User: The target is the UspA domain-containing protein from Physcomitrium patens.

Target sequence: MDMAPIPEDAEMAARTVTLPHETLQTCRHGRNILIAIDHGPDSRRAFEWALFNLVRMADTIHLVHVLPANLNQDDASVIMQATEVLFDKLQKEAYEVAMVKTERHIIEGDPGKVLSHESARLEPAAVVMGCRGRSLVKSMLLGSVSEYCTRHCLCPVIIVPHKVLNIGGDGI

Starting minibinder: MDRRDRDRREFFLRRLDDDRYMVQVYDGGDLDVEIAASDEEAFMEFLRWFLSRRGDGDDDLWVLDVRARRR

In silico complex, binder last:
């Protein structure tokens, strides 16, 4: 039957896919992948994108949450506890989906500076982040955090858009 | 409206400035991901890997957008 429908191009794609990048990746210990995490949906999509498109079993995901500065002790404790719960869920998902270990980091400061400093320390293969503050800008290429990180991180910065949200406006 | 346009993947390669590069990857007209870097070698290596994994041999449509030339 014709349930095989992918043309013979599928053969060529298969050959192409298996050759170059697997042989180039020789890291015995895997890579560090840094993912910026907040409590909004943008970072959740970035995390899931990385699981399906970027990470491998030998990699380590570094989950980084940037804690607002100048919180009183009670507020900081509440946010840290909520963040640990979130990290528990993400760690479980990383293991169940990709069998990938995670490390967690909660660091106080300015998001761009914290992420850049951690990228210098961890030397990750990439920094993954969501696209906060979407939409209003049609020609805007980068938000403030991603703008800072692309200037100061030596590794690629991967920005995952928040696009699945509204359906009403497309598809003529 | 052609039957293939909905499933095409489009890549817009651009320079953000003299030292930074970006590719925007569209899937069926929707922005799927943006990848930016300040190191040309790291950027090209990641891009080559990423395109190889996602190019299935179908005629992926390329769109090259060259804005900032050095010369």
């Amino acid at each position: 039957m014709d349930m095989a429908p992918i043309p013979e191009d599928a053969e060529m794609a298969a050959r192409t896919v298996t050759l170059p990048h697997e042989t180039l990746q020789t890291c015995r210990h895997g890579r560090n992948i840094l993912i910026a995490i907040d409590h909004g949906p943008d970072s959740r999509r970035a995390f899931e994108w990385a699981l399906f498109n970027l990470v491998r079993m030998a990699d380590t995901i570094h989950l980084v949450h940037v804690l607002p500065a100048n919180l009183n002790q009670d507020d900081a404790s509440v946010i840290m506890q909520a963040t640990e719960v979130l990290f528990d869920k993400l760690q479980k998902e990383a293991y169940e989906v990709a069998m990938v270990k995670t490390e967690r980091h909660i660091i106080e400061g300015d998001p761009g500076k914290v992420l850049s400093h951690e990228s210098a320390r961890l030397e990750p293969a990439a920094v993954v982040m969501g696209c906060r503050g979407r939409s209003l800008v049609k020609s805007m290429l980068l938000g403030s955090v991603s703008e800072y990180c692309t200037r100061h991180c030596l590794c690629p910065v991967i920005i995952v858009p928040h696009k699945v949200l509204n359906i009403g406006g497309d598809g003529i | 409206m052609d039957r293939r346009d909905r499933d095409r993947r489009e890549f817009f390669l651009r320079r953000l400035d003299d030292d930074r590069y970006m590719v925007q990857v569209y899937d069926g007209g929707d922005l799927d991901v943006e990848i930016a870097a300040s190191d040309e070698e790291a950027f090209m290596e990641f891009l080559r890997w990423f395109l190889s994994r996602r190019g299935d041999g179908d005629d992926d449509l390329w769109v090259l957008d060259v804005r900032a030339r050095r010369r």

All structures and outcomes here are computed predictions, with no experimental measurement behind them.

Good or bad for binding: V33P+D56F?

Reply: Very bad, by prediction. Binder V33, in strand 3, rests against target W49, while binder loop residue D56 has no stable contact. The variant has no reliable docked structure. Proline probably disrupts the strand, which pairs with the target's backbone, though D56F may contribute.

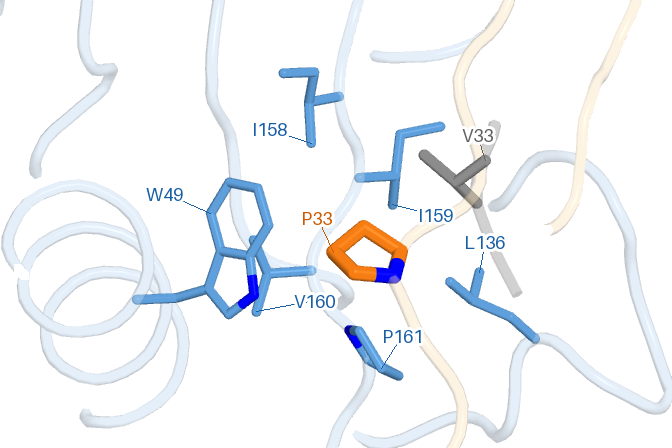
V33P near target W49 and I158, with the old side chain gray, the new one orange and target residues blue. Dashes in these pictures mark polar contacts in a single prediction; a bond that most other predictions lack is treated as absent in the text.

User: Is L31W+E34M affinity-enhancing, affinity-reducing or neutral?

Reply: Affinity-reducing, as modelled. Both edits lie in strand 3. The tryptophan trades leucine's contact with target P161 for one with R134. The methionine keeps the backbone hydrogen bond to target I159 and adds packing against L142. The binder shifts, losing the hydrogen bond from its S38 to target C153. Either edit could be responsible.

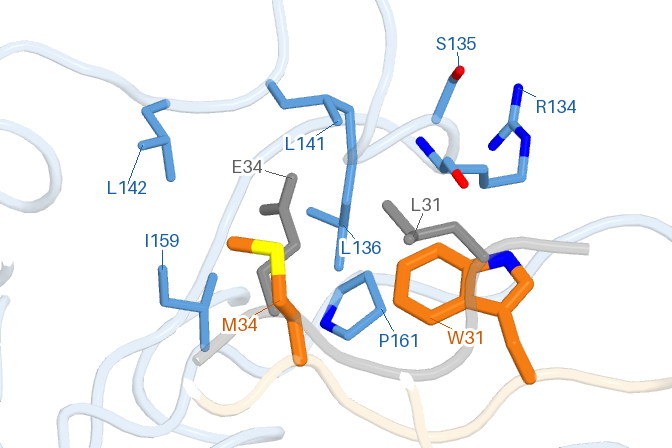
L31W+E34M near target R134, L142, I159 and P161.

User: Does E34I make the binder less effective?

Reply: No, it is predicted to be more effective, and becomes the incumbent. Like the glutamate, isoleucine packs against target I159 and hydrogen-bonds to it through the backbone, but it also reaches L136. A strand-favoring hydrophobic residue probably suits these greasy neighbors better than a charge, even though the binder loses contact with target L141 and L142.

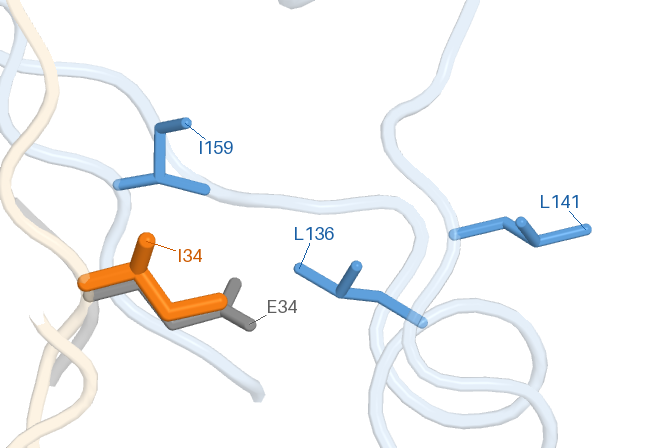
E34I beside target L136, L141 and I159.

User: So if I introduce V33A+A42L, does binding go down?

Reply: No, predicted binding holds steady, and the incumbent stays. Alanine at binder position 33 still meets target W49. Position 42, in helix 2, only grazes target L154 and P156 with either side chain, so the larger leucine appears to add little.

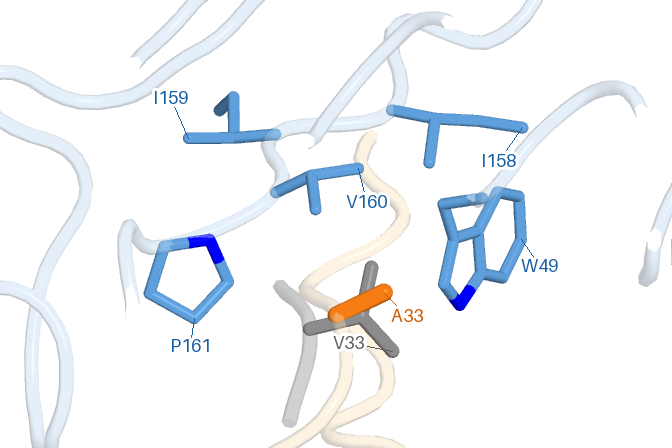
V33A near target W49 and I158.

User: Good or bad for binding: F46L+W49E?

Reply: Good, the predictions say, and both helix 2 edits join the incumbent. Binder L46 keeps the phenylalanine's packing against target P156 and I158 but lets go of L54. Binder W49 lies against target R31 and L54, whereas its replacement, E49, forms salt bridges with R31 and R56. Matching those positive charges is a plausible source of the gain, though neither edit is tested alone.

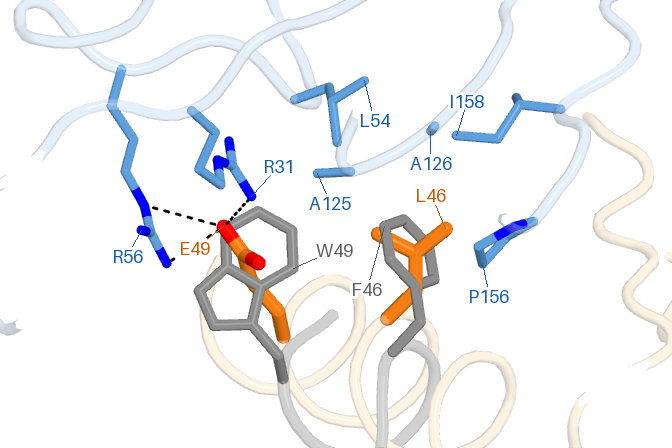
F46L+W49E among target R31, R56, P156 and I158.

User: How would you classify the effect of R6E+F50Q on affinity?

Reply: Predicted neutral, so neither edit is kept. Binder position 6, in helix 1, has no lasting target contact either way. In helix 2, F50 packs against target W49, while Q50 hydrogen-bonds to the backbone of target N53. Binder D32 also gains a hydrogen bond to target W49, so polar contacts may offset the lost packing.

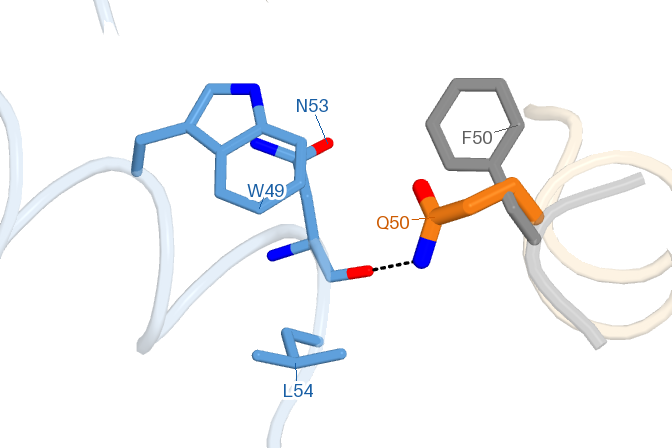
F50Q near target W49, N53 and L54.

User: Does R20V+D30E render the binder less effective?

Reply: No, the modelled binding improves, making this the incumbent. Binder R20, in strand 2, makes a salt bridge with target E147 and a hydrogen bond with T150, but sits close to the like-charged R151. Valine gives up those polar bonds and still packs against T150 and R151, plausibly relieving repulsion. Binder L16 also gains target L142. D30E, in strand 3, loses only a glancing contact with target K163, but its share of the effect is unknown.

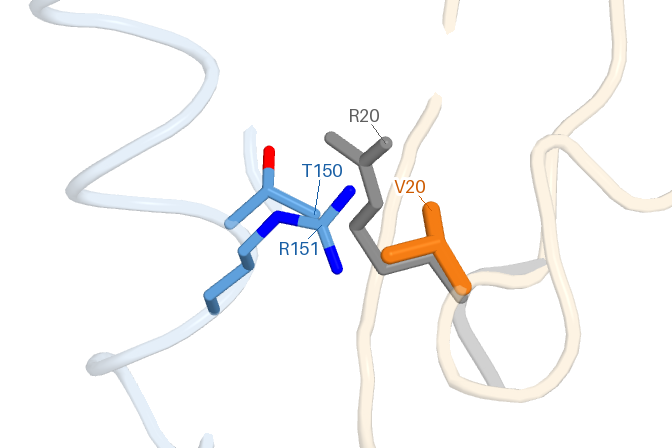
R20V beside target T150 and R151, with the old binder superposed on the new pose.

User: If I introduce A37D, does binding go down?

Reply: Yes, predicted binding drops sharply, and the incumbent stands. Binder A37, in strand 3, sits against target P156, next to the backbone pairing of binder A36 with target V157. With aspartate, no dependable binding arrangement emerges. This spot probably accommodates a larger, charged group poorly.

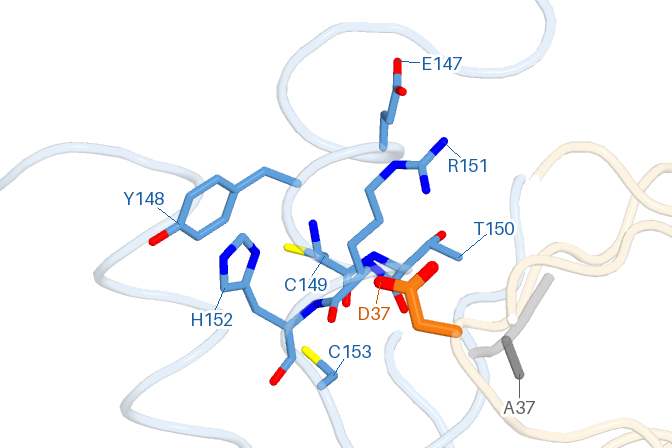
A37D near target T150 and C153, with the variant superposed on the earlier design's pose.

User: Is A37R+E49Q good or bad for binding?

Reply: Very bad in the predictions, again with no trustworthy docking. Arginine puts a long, charged chain where alanine meets target P156, and glutamine removes the charge that pairs with target R31 and R56. Either could hurt, and this variant cannot separate them.

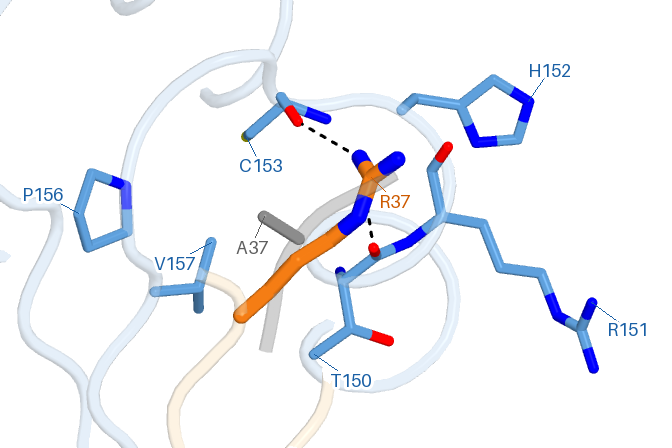
A37R near target T150, P156 and V157.

User: Would you class L64I as affinity-enhancing, affinity-reducing or neutral?

Reply: Neutral, as computed, so the incumbent remains. Binder position 64, in strand 4, makes no consistent target contact with either of these similar hydrophobic residues.

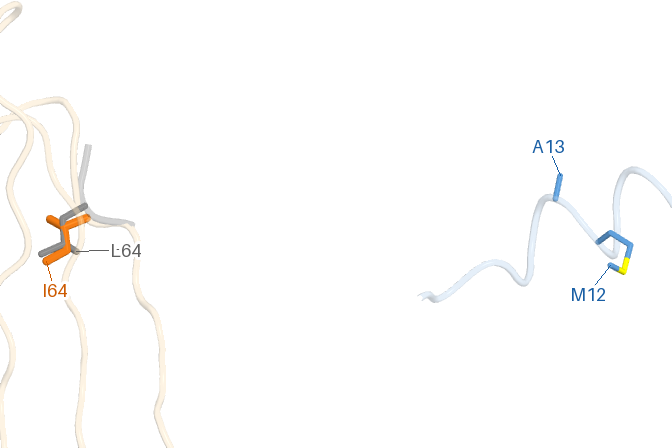
L64I with target M12 and A13.

User: Does V33A+A37D leave the binder less effective?

Reply: Yes, far less effective by prediction. Binder A33 still touches target W49 and D37 touches P156, but the binder moves, separating its M22 from target L142 and its A42 from P156. A37D is the likely cause, since it does comparable damage alone, while V33A appears in an earlier neutral variant.

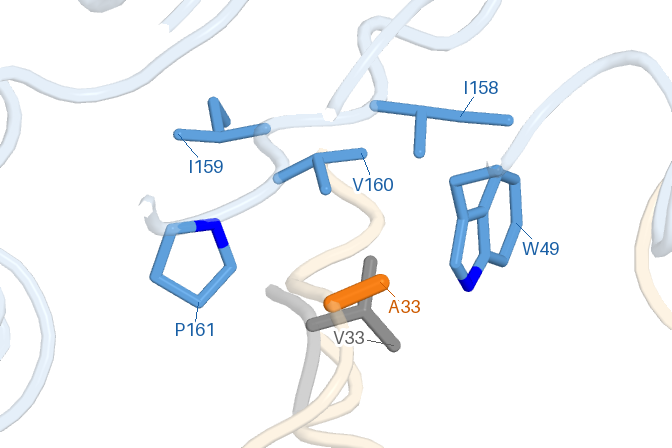
V33A near target W49, I158 and V160.

User: And with F12D, does binding go down?

Reply: Yes, it is expected to drop, so the edit is discarded. Binder position 12, in strand 1, has no persistent target contact before or after, so the contacts don't explain this. Aspartate favors strands poorly and might unsettle the binder's own fold.

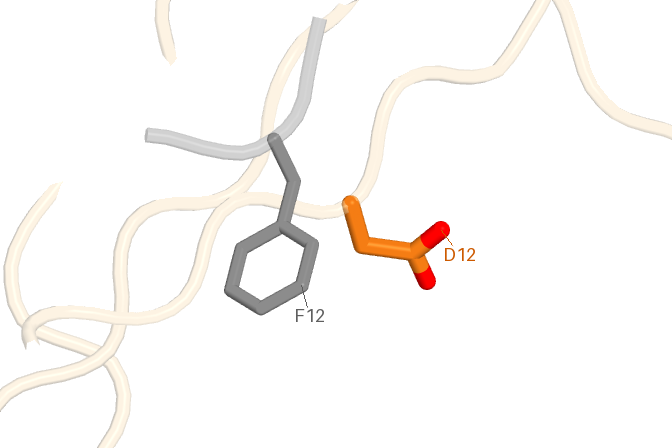
F12D, with no target residue close enough to draw.

User: Good or bad for binding: F12D+A37D?

Reply: Predicted to be very bad, with no convincing complex. Each edit is harmful alone, and together they put charges both in binder strand 1 and at the contact with target P156.

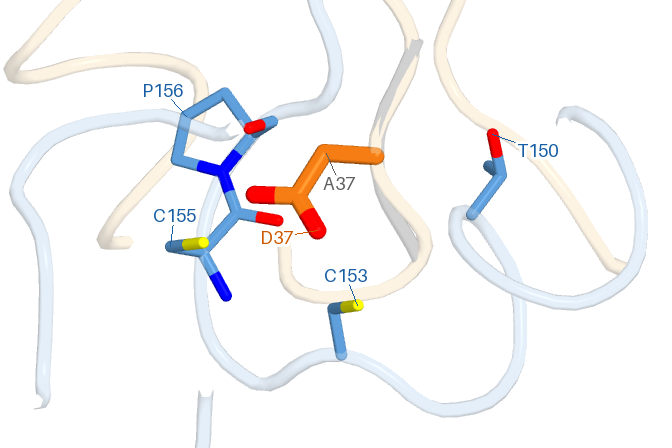
A37D near target T150, C155 and P156.

User: Which is Q24F+F50V: affinity-enhancing, affinity-reducing or neutral?

Reply: Strongly affinity-reducing, as modelled. In strand 2, binder Q24 brushes target L141, while F24 finds no regular partner. Binder V50 still meets target W49, but the pose changes, pulling binder L16 and M22 off target L142 and V20 off R151. Those losses may explain the drop, though neither edit can be singled out.

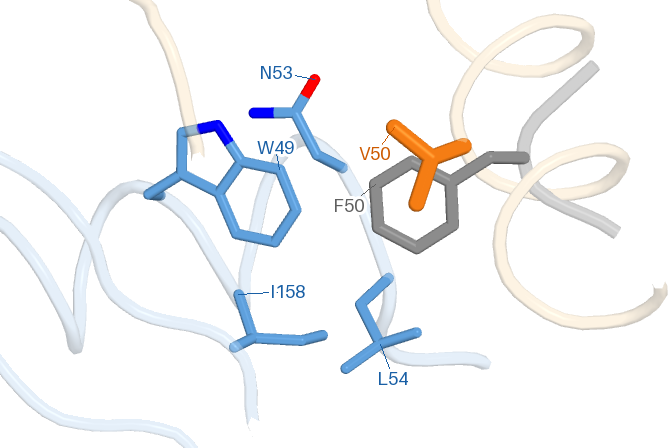
F50V near target W49, L54 and I158.

User: Does V20I+R54M make the binder less effective?

Reply: No, it is predicted to be about equally effective, and the incumbent stays. Isoleucine packs against target T150 and R151 as valine does, suggesting that either branched hydrophobic residue fits. Binder position 54, in helix 2, holds no steady contact before or after. A new salt bridge from binder D19 to target R151 brings no clear gain.

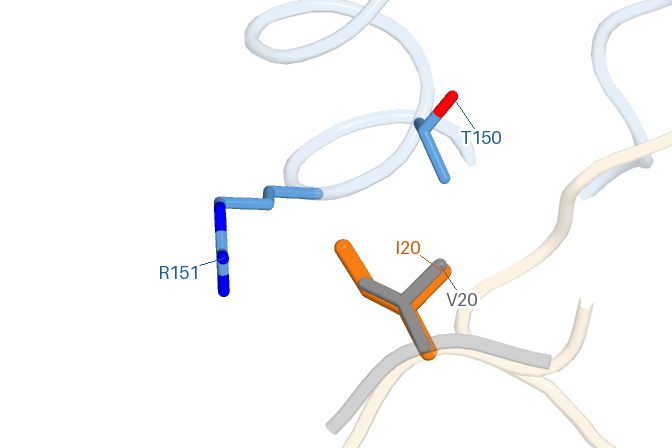
V20I beside target T150 and R151.

User: So if I introduce A37Y+L61E, does binding go down?

Reply: Yes, computed binding falls steeply. Tyrosine still reaches target P156, but binder A42 loses that residue and binder M22 loses target L142, as if the ring pushes the binder aside. L61E, in strand 4, has no stable target contact either way, but could disturb the fold and share the blame.

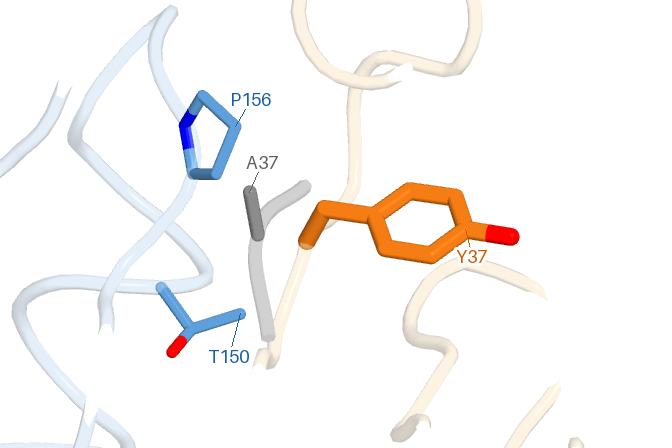
A37Y beside target T150 and P156, with the old binder superposed on the new pose.

User: Good or bad for binding: V20Q+L31I?

Reply: Very bad, according to the predictions. Binder Q20 only skims target T150 and R151, where valine packs well, while I31 keeps leucine's contact with target P161. The binder also loses its hold on target L142 and the salt bridge from its D17 to R151. Weaker packing at position 20 is a plausible cause, but L31I may contribute.

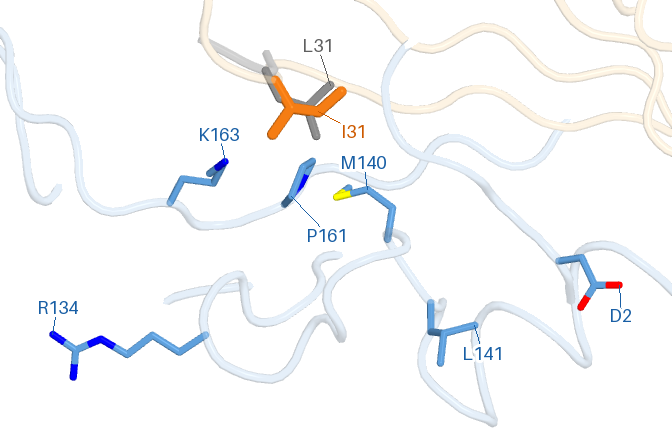
L31I near target R134, L141 and P161.

User: Which design is best overall, and what does this target want?

Reply: The incumbent, carrying R20V+D30E+E34I+F46L+W49E, is predicted to bind far better than the start, with a confidently modelled interface.

Final sequence: MDRRDRDRREFFLRRLDDDVYMVQVYDGGELDVIIAASDEEAFMELLREFLSRRGDGDDDLWVLDVRARRR

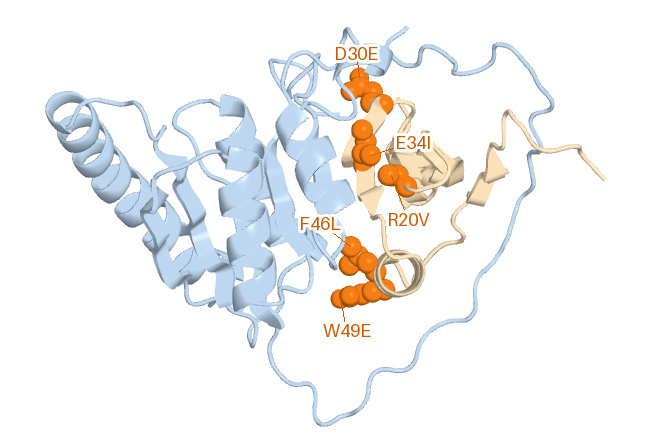
The whole final complex, with the target pale blue, the binder pale orange and side chains changed from the start as orange spheres.

The predictions favor a binder strand that pairs with the target's, through backbone hydrogen bonds from binder 34 to I159 and binder 36 to V157. Along it, they favor isoleucine at 34, alanine at 37 against target P156, a small hydrophobic residue at 33 against target W49, and leucine at 31 against target P161.

In helix 2, the favored pairing is leucine at 46 against target P156 and I158, with glutamate at 49 facing target R31 and R56. In strand 2, valine or isoleucine at 20 suits target T150 and R151. Binder D17 pairs with R151, while binder L16 and M22 cover target L142.

The clearest thing to avoid is enlarging binder position 37: every variant that replaces its alanine has far weaker predicted binding. Aspartate at 12 is also disfavored, despite making no target contact. Proline at 33 and glutamine at 20 look risky too, though each appears only alongside another edit.